Researcher: The binder covers a surface made mostly of loops, with a short stretch of helix, on a PglD N-terminal domain-containing protein from Flavobacteriales.

The target sequence is: MILYGARGQAKVIYDLILSNNHLLEYLVDDHPPEDFPHHLPVYQPTRELLQNQDVIIAIGDNKIRERIYRQISGLCRFKTLRHHSAYVSRFTELGEGTVIMPMVCINAEVKIGKHCIINTASVIEHECVIEDFVHISPKASLAGNILVKKGAHVGLGANIIQGVTIGEHAVIGAGAVVLGDVPDHAVVVGNPAKIIRINDAEQR

The starting minibinder, 78 residues long, is: SEVEEVLERAAKLLPLGSVASKVHKRVSMADLKRVENGQKPEADGGGPMTPEERRKAMKRLLRDARYLLFLLEFAAAQ

Structure prediction before any mutation:
């Protein structure tokens, strides 16, 4: 198993891999840092280094993680990774390349897409749907029946009430209290959460 | 050299595991010799290096050799 990405997210994922009594073989990064800790080798990505490897894309930014996925998906396999302290209901679906960090709680009938980051101590209540390339930041709490669309980022310690839809590539600010649907590409902050801008969108 | 010593220790463990095969290809004794002679490792396409590039290449070889040894020791302990 290897990581694509040799930044802060990779340090956390390496620690997770070690805690599960597994080893990381090496890292690849488009711009290898001089001093990655633990003597881990970091190479520029090549077809040879990626081919027939099990890969985790250790990049926090959702759009960058998706771009890398599109570049390498024909060369390697993607694994789902979860910390042993996470509770993941047996009635949950997890997509390939998704990472579940320590102390996460994922309840019944949740569906989580590909290449998501479900970060430390977040809570995803029953029947939520988390689409591909979503990042649920540490200590975020999602009530039941929430839809989080592709590429959305739910900020640190955010709280989302039951039945809400979070739009594609929307950003929920840290500590926000979301009481209603958030449009695609919207950035919301505060308690109650209010739209502070709508980012540029790709036409779909 | 320190890289040579680490690689010799790793060579004694190589029959025990294949988990480090791609790392092993990048830190061979042949590549150490190339870098010591101011030539790029084979995996980097070969060719001459500046003195600063050589110093960085030796640092990377030592890093990789130490990690190769760690992987092999871990595999042997399983």
């Amino acid at each position: 198993m290897i990581l694509y990405g040799a930044r802060g997210q990779a340090k956390v994922i390496y620690d997770l891999i070690l805690s599960n009594n597994h080893l990381l073989e090496y890292l690849v990064d488009d711009h290898p840092p001089e001093d990655f800790p633990h003597h881990l080798p970091v190479y520029q990505p090549t077809r040879e280094l990626l081919q027939n490897q099990d890969v985790i894309i250790a990049i926090g930014d959702n759009k960058i993680r998706e771009r890398i996925y599109r570049q390498i998906s024909g060369l390697c396999r993607f694994k789902t990774l979860r910390h042993h302290s996470a509770y993941v209901s047996r009635f949950t679906e997890l997509g390939e390349g998704t990472v579940i960090m320590p102390m996460v709680c994922i309840n019944a009938e949740v569906k989580i897409g590909k290449h998501c980051i479900i970060n430390t101590a977040s809570v995803i209540e029953h029947e939520c749907v988390i689409e591909d390339f979503v990042h649920i930041s540490p200590k975020a709490s999602l009530a039941g029946n929430i839809l989080v669309k592709k590429g959305a980022h739910v900020g640190l310690g955010a709280n989302i009430i039951q039945g809400v839809t979070i739009g594609e590539h929307a950003v929920i600010g840290a500590g926000a209290v979301v009481l209603g649907d958030v449009p695609d590409h919207a950035v919301v902050v505060g308690n109650p959460a209010k739209i502070i801008r709508i980012n540029d969108a790709e036409q779909r | 050299s320190e890289v040579e010593e680490v690689l010799e220790r790793a060579a004694k463990l190589l029959p025990l595991g294949s988990v480090a095969s791609k790392v092993h290809k990048r830190v061979s004794m042949a590549d150490l010799k190339r870098v010591e002679n101011g030539q790029k490792p084979e995996a980097d396409g070969g060719g001459p290096m500046t003195p600063e590039e050589r110093r960085k290449a030796m640092k990377r070889l030592l890093r990789d050799a130490r990690y190769l040894l760690f992987l092999l020791e871990f595999a042997a302990a399983q």

How do they meet?

Modeller: Through the binder's second and third helices. The second lies against the target's Glu25, Tyr26, Tyr43 and Leu49, and the third covers its Leu23 and the loop from His39 to Tyr43. These structures, and every verdict on binding, come from computation rather than experiment. Each variant is compared with the reference, the best design so far.

Researcher: Take histidine 24 to leucine with phenylalanine 74 to arginine. The binder's His24 has no steady contact, while Phe74 rests on the target's Leu23.

Modeller: This variant ranks lower and has no reliable pose. Either mutation could be responsible.

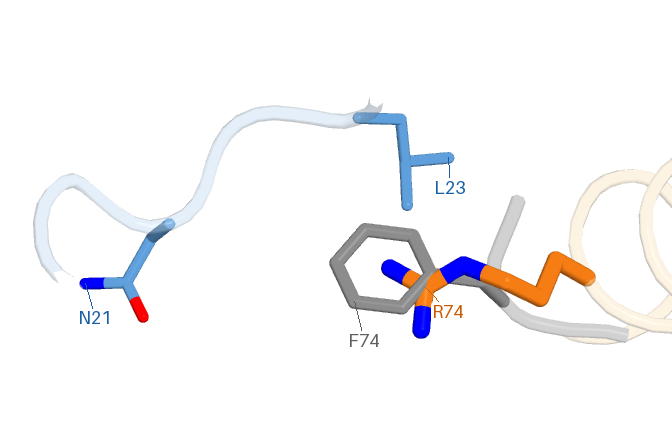
Phenylalanine 74 to arginine near the target's Asn21 and Leu23, with the old side chain gray, the new one orange and target residues blue. Each close-up shows one of several predicted models, with close polar atoms joined by dashes; only those that persist from model to model count as bonds in the text.

Researcher: And phenylalanine 74 to arginine alone, replacing that ring on the target's Leu23?

Modeller: It ranks about level, so the reference stays. Arg74 hydrogen-bonds to the backbone of the target's Leu18, and the binder's Val19 picks up Leu23, perhaps compensating. That points to the leucine, or the combination, in the previous variant.

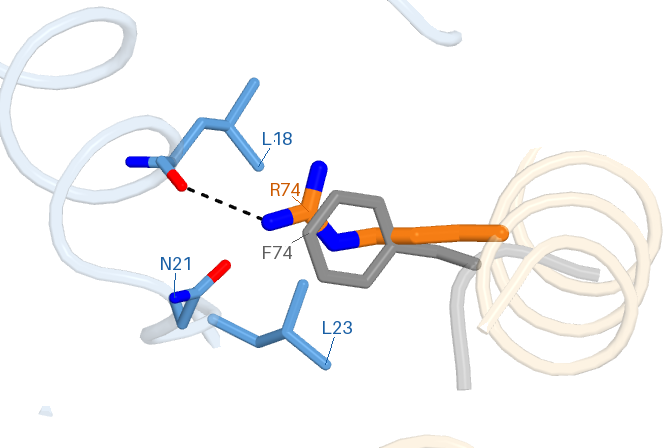
Phenylalanine 74 to arginine by the target's Leu18, Asn21 and Leu23, with the old binder laid onto the new pose.

Researcher: What about histidine 24 to leucine with aspartate 64 to tyrosine? His24 is free, while Asp64 touches the target's Pro41 and hydrogen-bonds to its Tyr43.

Modeller: The pair ranks lower, and its placement is uncertain. Both setbacks share the leucine, which suggests it doesn't suit the starting design.

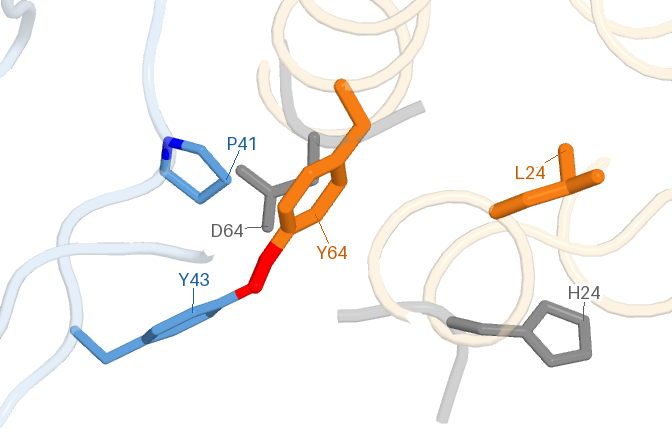
Aspartate 64 to tyrosine and histidine 24 to leucine, with the target's Pro41 and Tyr43.

Researcher: Suppose aspartate 64 to tyrosine comes with serine 28 to methionine, where the serine has no lasting contact.

Modeller: That ranks higher and becomes the reference. Tyr64 packs against the target's Pro41 and Tyr43 and hydrogen-bonds to its Val42 backbone, while Met28 only grazes Tyr43. The pose shifts: the binder's Lys22 loses its contacts, and its Ser18, Ala20 and Ser21 engage the target's Glu25. An aromatic ring plausibly suits the proline and tyrosine surface, though neither mutation can take sole credit.

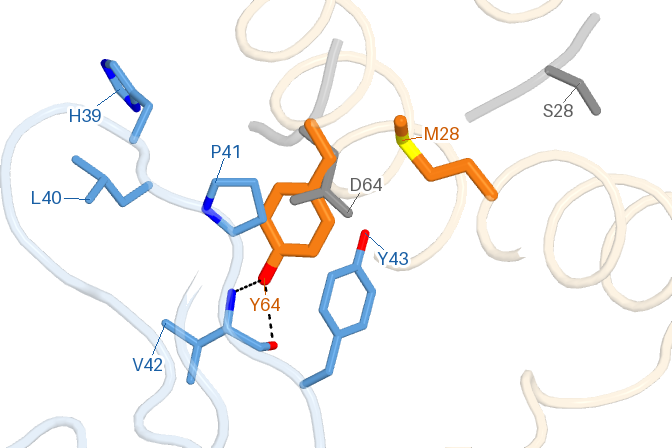
Aspartate 64 to tyrosine and serine 28 to methionine along the target's His39 to Tyr43.

Researcher: Consider valine 27 to serine with tyrosine 67 to arginine. Val27 sits against the target's Glu48 and Leu49. Tyr67 lies on its Leu40 and Pro41 and hydrogen-bonds to its Leu24 backbone.

Modeller: The variant ranks far lower, with no dependable pose. Both replacements are more polar, so lost hydrophobic packing is a likely cause.

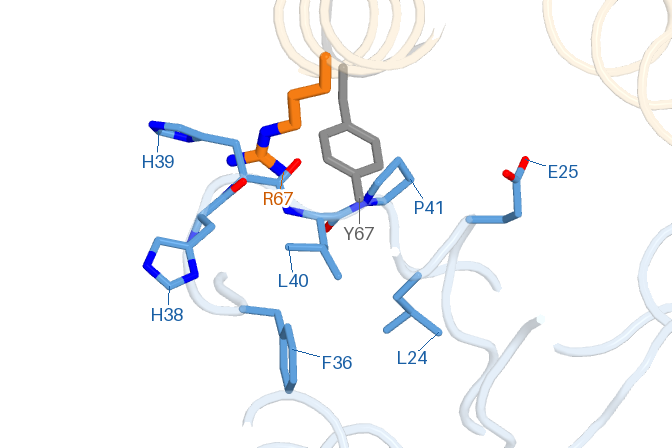
Tyrosine 67 to arginine near the target's Leu24, Leu40 and Pro41, with the variant laid onto the earlier pose.

Researcher: How about alanine 20 to arginine and methionine 28 to tyrosine? Ala20 is against the target's Glu25, and Met28 skims its Tyr43.

Modeller: These rank far lower, and the binder can't be placed with confidence. Arginine might seem a match for glutamate, but there may be too little room. The new tyrosine could also be responsible.

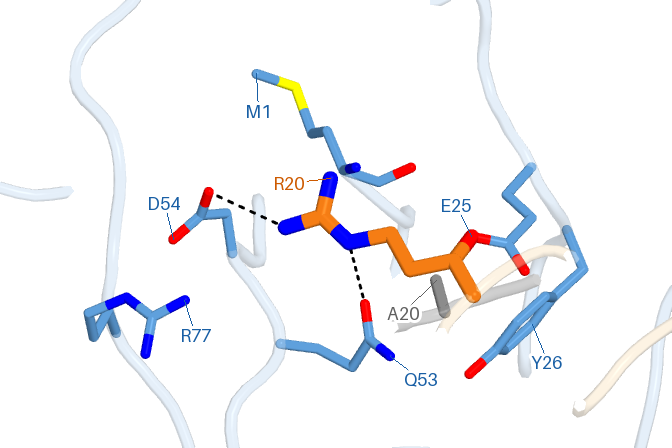
Alanine 20 to arginine near the target's Glu25, Tyr26 and Gln53.

Researcher: Then alanine 43 to tryptophan with tyrosine 67 to glutamate? The binder's Ala43, in a loop, brushes the target's Gln44, and Tyr67 covers its Leu40 and Pro41.

Modeller: Far lower in rank, with no trustworthy pose. Putting a charge where a ring covered nonpolar residues is probably costly, although the tryptophan's share is unknown.

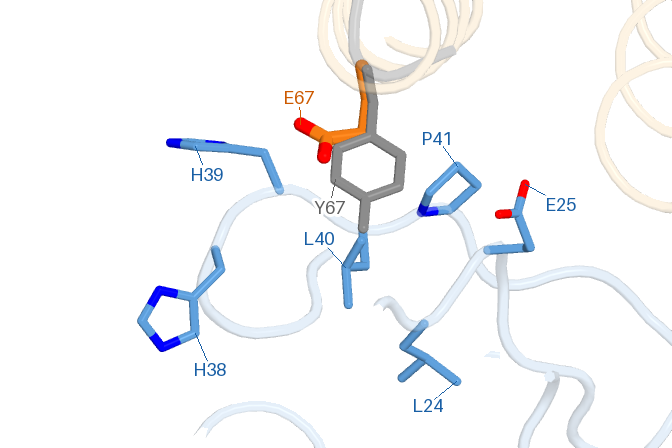
Tyrosine 67 to glutamate near the target's Leu24, Leu40 and Pro41.

Researcher: What of arginine 26 to glutamate and arginine 63 to alanine? Arg26 forms a salt bridge with the target's Glu48, and Arg63 leans on its His39.

Modeller: Together they rank lower. Glu26 puts a negative charge beside the target's Glu48, and Ala63 makes no steady contact. Repulsion and lost packing could both contribute.

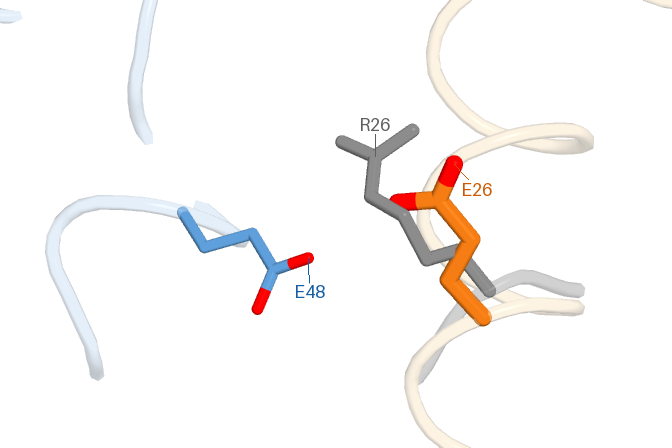
Arginine 26 to glutamate beside the target's Glu48.

Researcher: Take valine 19 to leucine with serine 21 to alanine. Val19 hardly reaches the target's Gln53, while Ser21 hydrogen-bonds to its Glu25.

Modeller: This ranks higher, and both mutations carry forward. Leu19 packs against the target's Asn52 and Gln53, while Ala21 keeps only a light touch on Glu25. Leucine's longer reach, or alanine's preference for helices, may outweigh the lost hydrogen bonding.

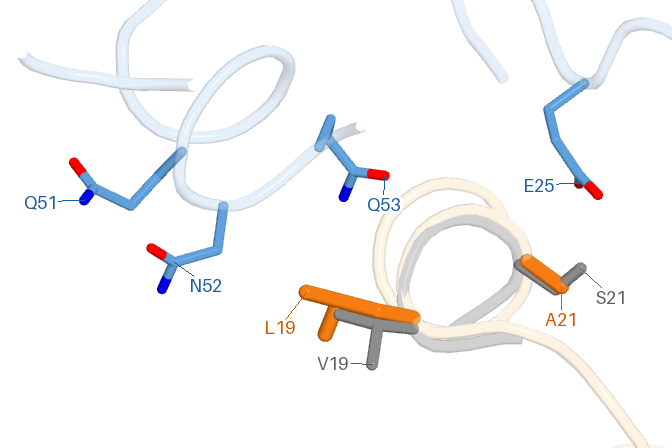
Valine 19 to leucine and serine 21 to alanine, with the target's Glu25, Asn52 and Gln53.

Researcher: And tyrosine 67 to methionine with leucine 71 to methionine? Tyr67 spans the target's Leu24 backbone, Leu40 and Pro41, while Leu71 contacts its Leu23 and Glu25.

Modeller: They rank far lower. Met67 merely grazes the target's His38 and His39, and Met71 retains only Glu25. The binder's Tyr64 also loses its hydrogen bond, and Phe74 leaves the target's Leu23. Hydrophobicity alone seems insufficient without the right shape.

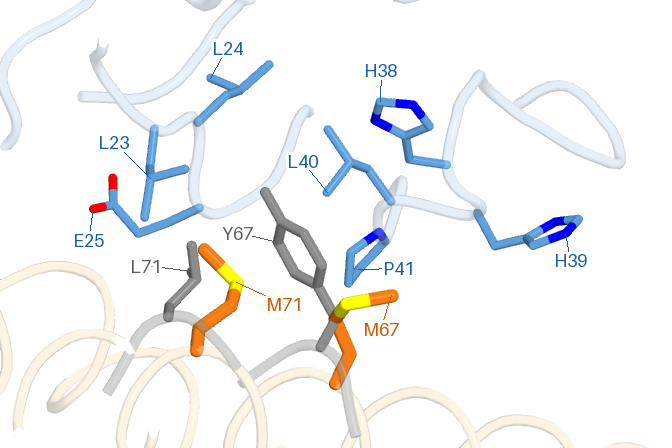
Tyrosine 67 to methionine and leucine 71 to methionine, with the target's Leu23 to Glu25 and His38 to Pro41.

Researcher: What happens with aspartate 31 to isoleucine and phenylalanine 74 to valine? Asp31 lightly touches the target's Tyr43, and Phe74 rests on its Leu23.

Modeller: The variant ranks far lower and lacks a convincing pose. Arginine was tolerated at 74 earlier, so the ring may be dispensable. Valine could be too short, or isoleucine unsuitable at 31.

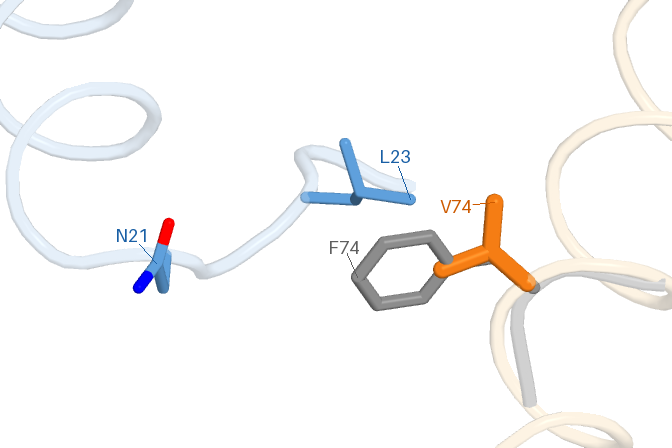
Phenylalanine 74 to valine by the target's Asn21 and Leu23, with the variant laid onto the earlier pose.

Researcher: Now leucine 19 to serine and alanine 21 to serine. Leu19 lies against the target's Asn52 and Gln53, and Ala21 just meets its Glu25.

Modeller: The rank is essentially unchanged, and the reference is kept. Ser19 hydrogen-bonds to the target's Gln53, as does the binder's Ala20 through a backbone contact, and Ser21 bonds to Glu25 again. This polar edge apparently accepts either packing or hydrogen bonding.

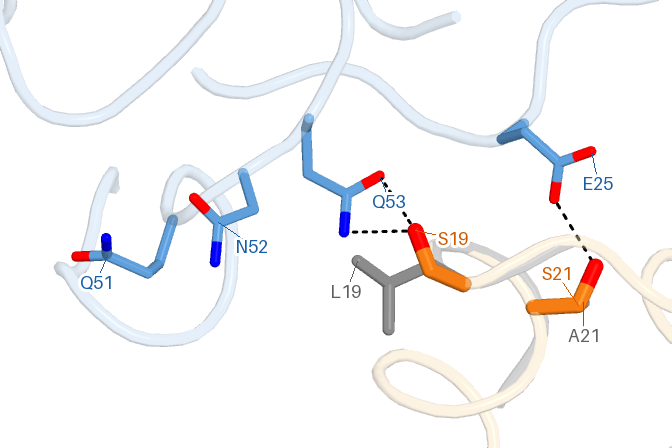
Leucine 19 to serine and alanine 21 to serine, with the target's Glu25, Asn52 and Gln53.

Researcher: What about histidine 24 to leucine alone? In the current reference, His24 contacts the target's Tyr26, Pro41 and Tyr43, with a hydrogen bond to Tyr43.

Modeller: It ranks higher and becomes the reference. The binder's Leu24 packs against the same residues, its Asp31 now hydrogen-bonds to the target's Tyr43, and its Tyr64 adds contact with the target's Leu40. Leucine probably suits this largely nonpolar patch. The earlier variants carrying it came from a design where position 24 had no steady contact, so its value seems to depend on the pose.

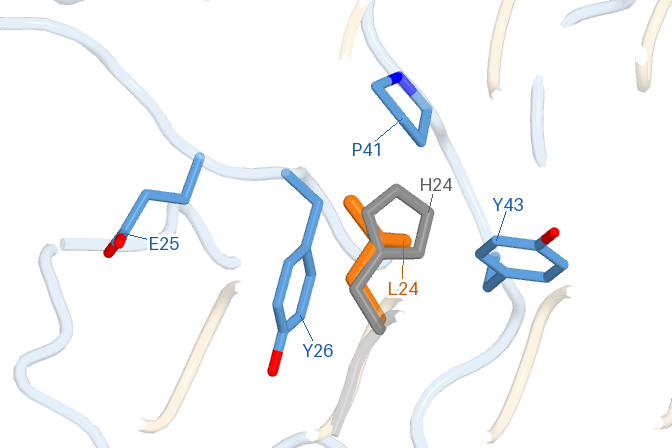
Histidine 24 to leucine among the target's Tyr26, Pro41 and Tyr43.

Researcher: Consider valine 23 to leucine with aspartate 31 to serine. Val23 fits against the target's Glu48 and Leu49, and Asp31 has that bond to Tyr43.

Modeller: This pair ranks far lower, leaving the pose in doubt. Leucine may crowd a snug site, or serine may be a poor substitute for the carboxylate.

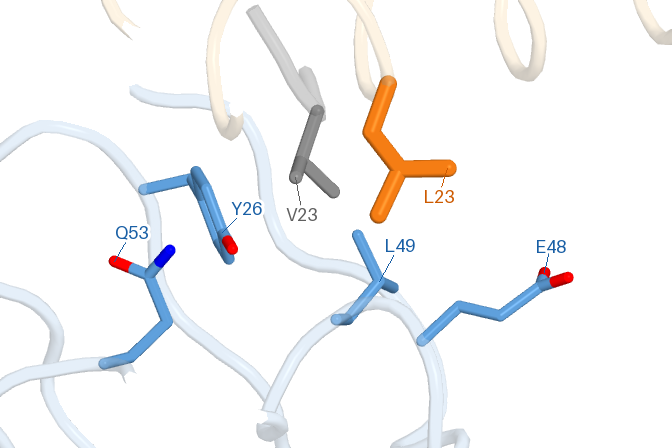
Valine 23 to leucine near the target's Tyr26, Glu48, Leu49 and Gln53.

Researcher: And alanine 20 to serine with tyrosine 67 to glutamate? Ala20 touches the target's Glu25 and Tyr26, while Tyr67 still bridges its Leu24 backbone, Leu40 and Pro41.

Modeller: The result ranks far lower. Ser20 keeps the packing and adds hydrogen bonds to the target's Glu25 and Gln53, but Glu67 holds only Leu40. The binder's Phe70 and Leu71 also come away from the target's Leu23. Losing the tyrosine looks the likelier cause.

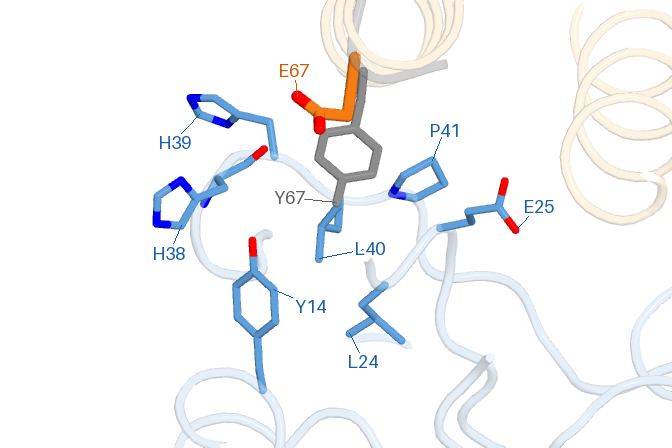
Tyrosine 67 to glutamate near the target's Leu24, Glu25, Leu40 and Pro41.

Researcher: How about tyrosine 64 to leucine and tyrosine 67 to valine? Both rings lie on the target's Leu40 and Pro41, and both tyrosines hydrogen-bond to its backbone.

Modeller: That ranks far lower, and no clear pose emerges. The smaller aliphatic side chains offer neither broad rings nor hydroxyls, which may explain it.

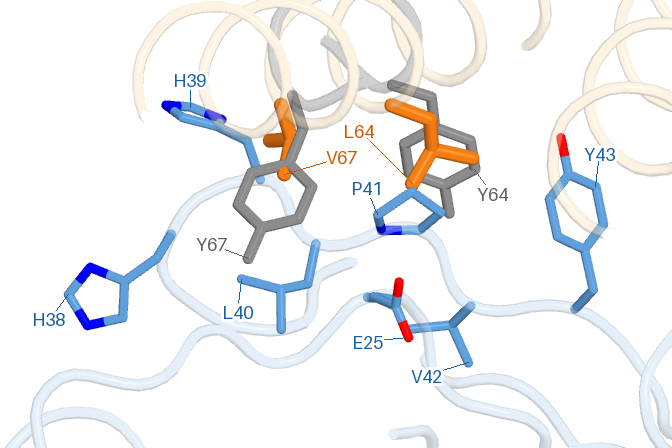
Tyrosine 64 to leucine and tyrosine 67 to valine along the target's His38 to Tyr43, with the variant laid onto the earlier pose.

Researcher: And alanine 20 to tryptophan, where the alanine nestles against the target's Glu25 and Tyr26?

Modeller: It ranks lower. Trp20 hydrogen-bonds to Glu25 but no longer packs on Tyr26. The binder's Ser18 loses its bond to the target's Glu25, and Leu19 loses the target's Gln53. The bulky ring probably pushes its neighbours away.

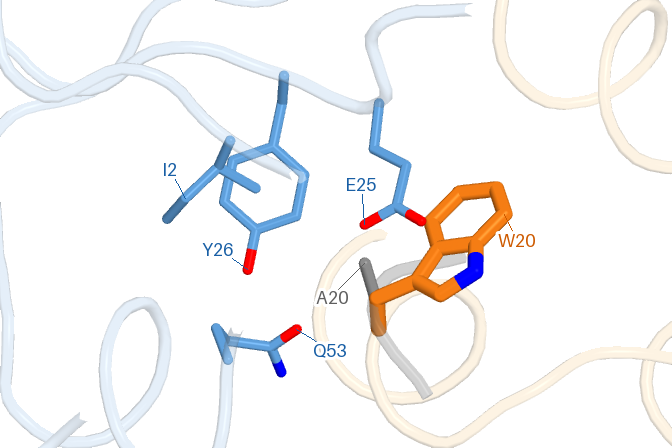
Alanine 20 to tryptophan near the target's Ile2, Glu25, Tyr26 and Gln53.

Researcher: Which design is best overall?

Modeller: The one combining valine 19 to leucine, serine 21 to alanine, histidine 24 to leucine, serine 28 to methionine and aspartate 64 to tyrosine. It ranks far higher than the start, with a confidently predicted interface.

Its sequence is: SEVEEVLERAAKLLPLGSLAAKVLKRVMMADLKRVENGQKPEADGGGPMTPEERRKAMKRLLRYARYLLFLLEFAAAQ

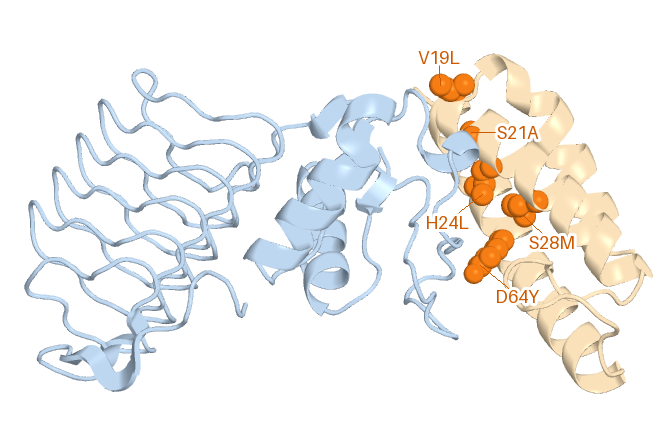
The final complex, with the target pale blue, the binder pale orange and side chains that differ from the start as orange spheres.

Researcher: So what does this target want from a binder?

Modeller: The predictions favor covering the target's Tyr26, Leu40, Pro41 and Tyr43 with leucine at binder position 24 and tyrosines at 64 and 67, which also hydrogen-bond to the target's backbone. Every variant replacing Tyr67 ranks far lower, though each carries another mutation.

Around that centre, they favor valines at 23 and 27 against the target's Leu49, arginine at 26 facing its Glu48, and aspartate at 31 for its Tyr43. The binder's Phe70, Leu71 and Phe74 cover the target's Leu23. Position 20 does best small, while 19 and 21 tolerate serine.

They argue against bulk at 20, a negative charge beside the target's Glu48, and charged or aliphatic replacements at 67. Much of this rests on paired mutations, and real binding remains unknown.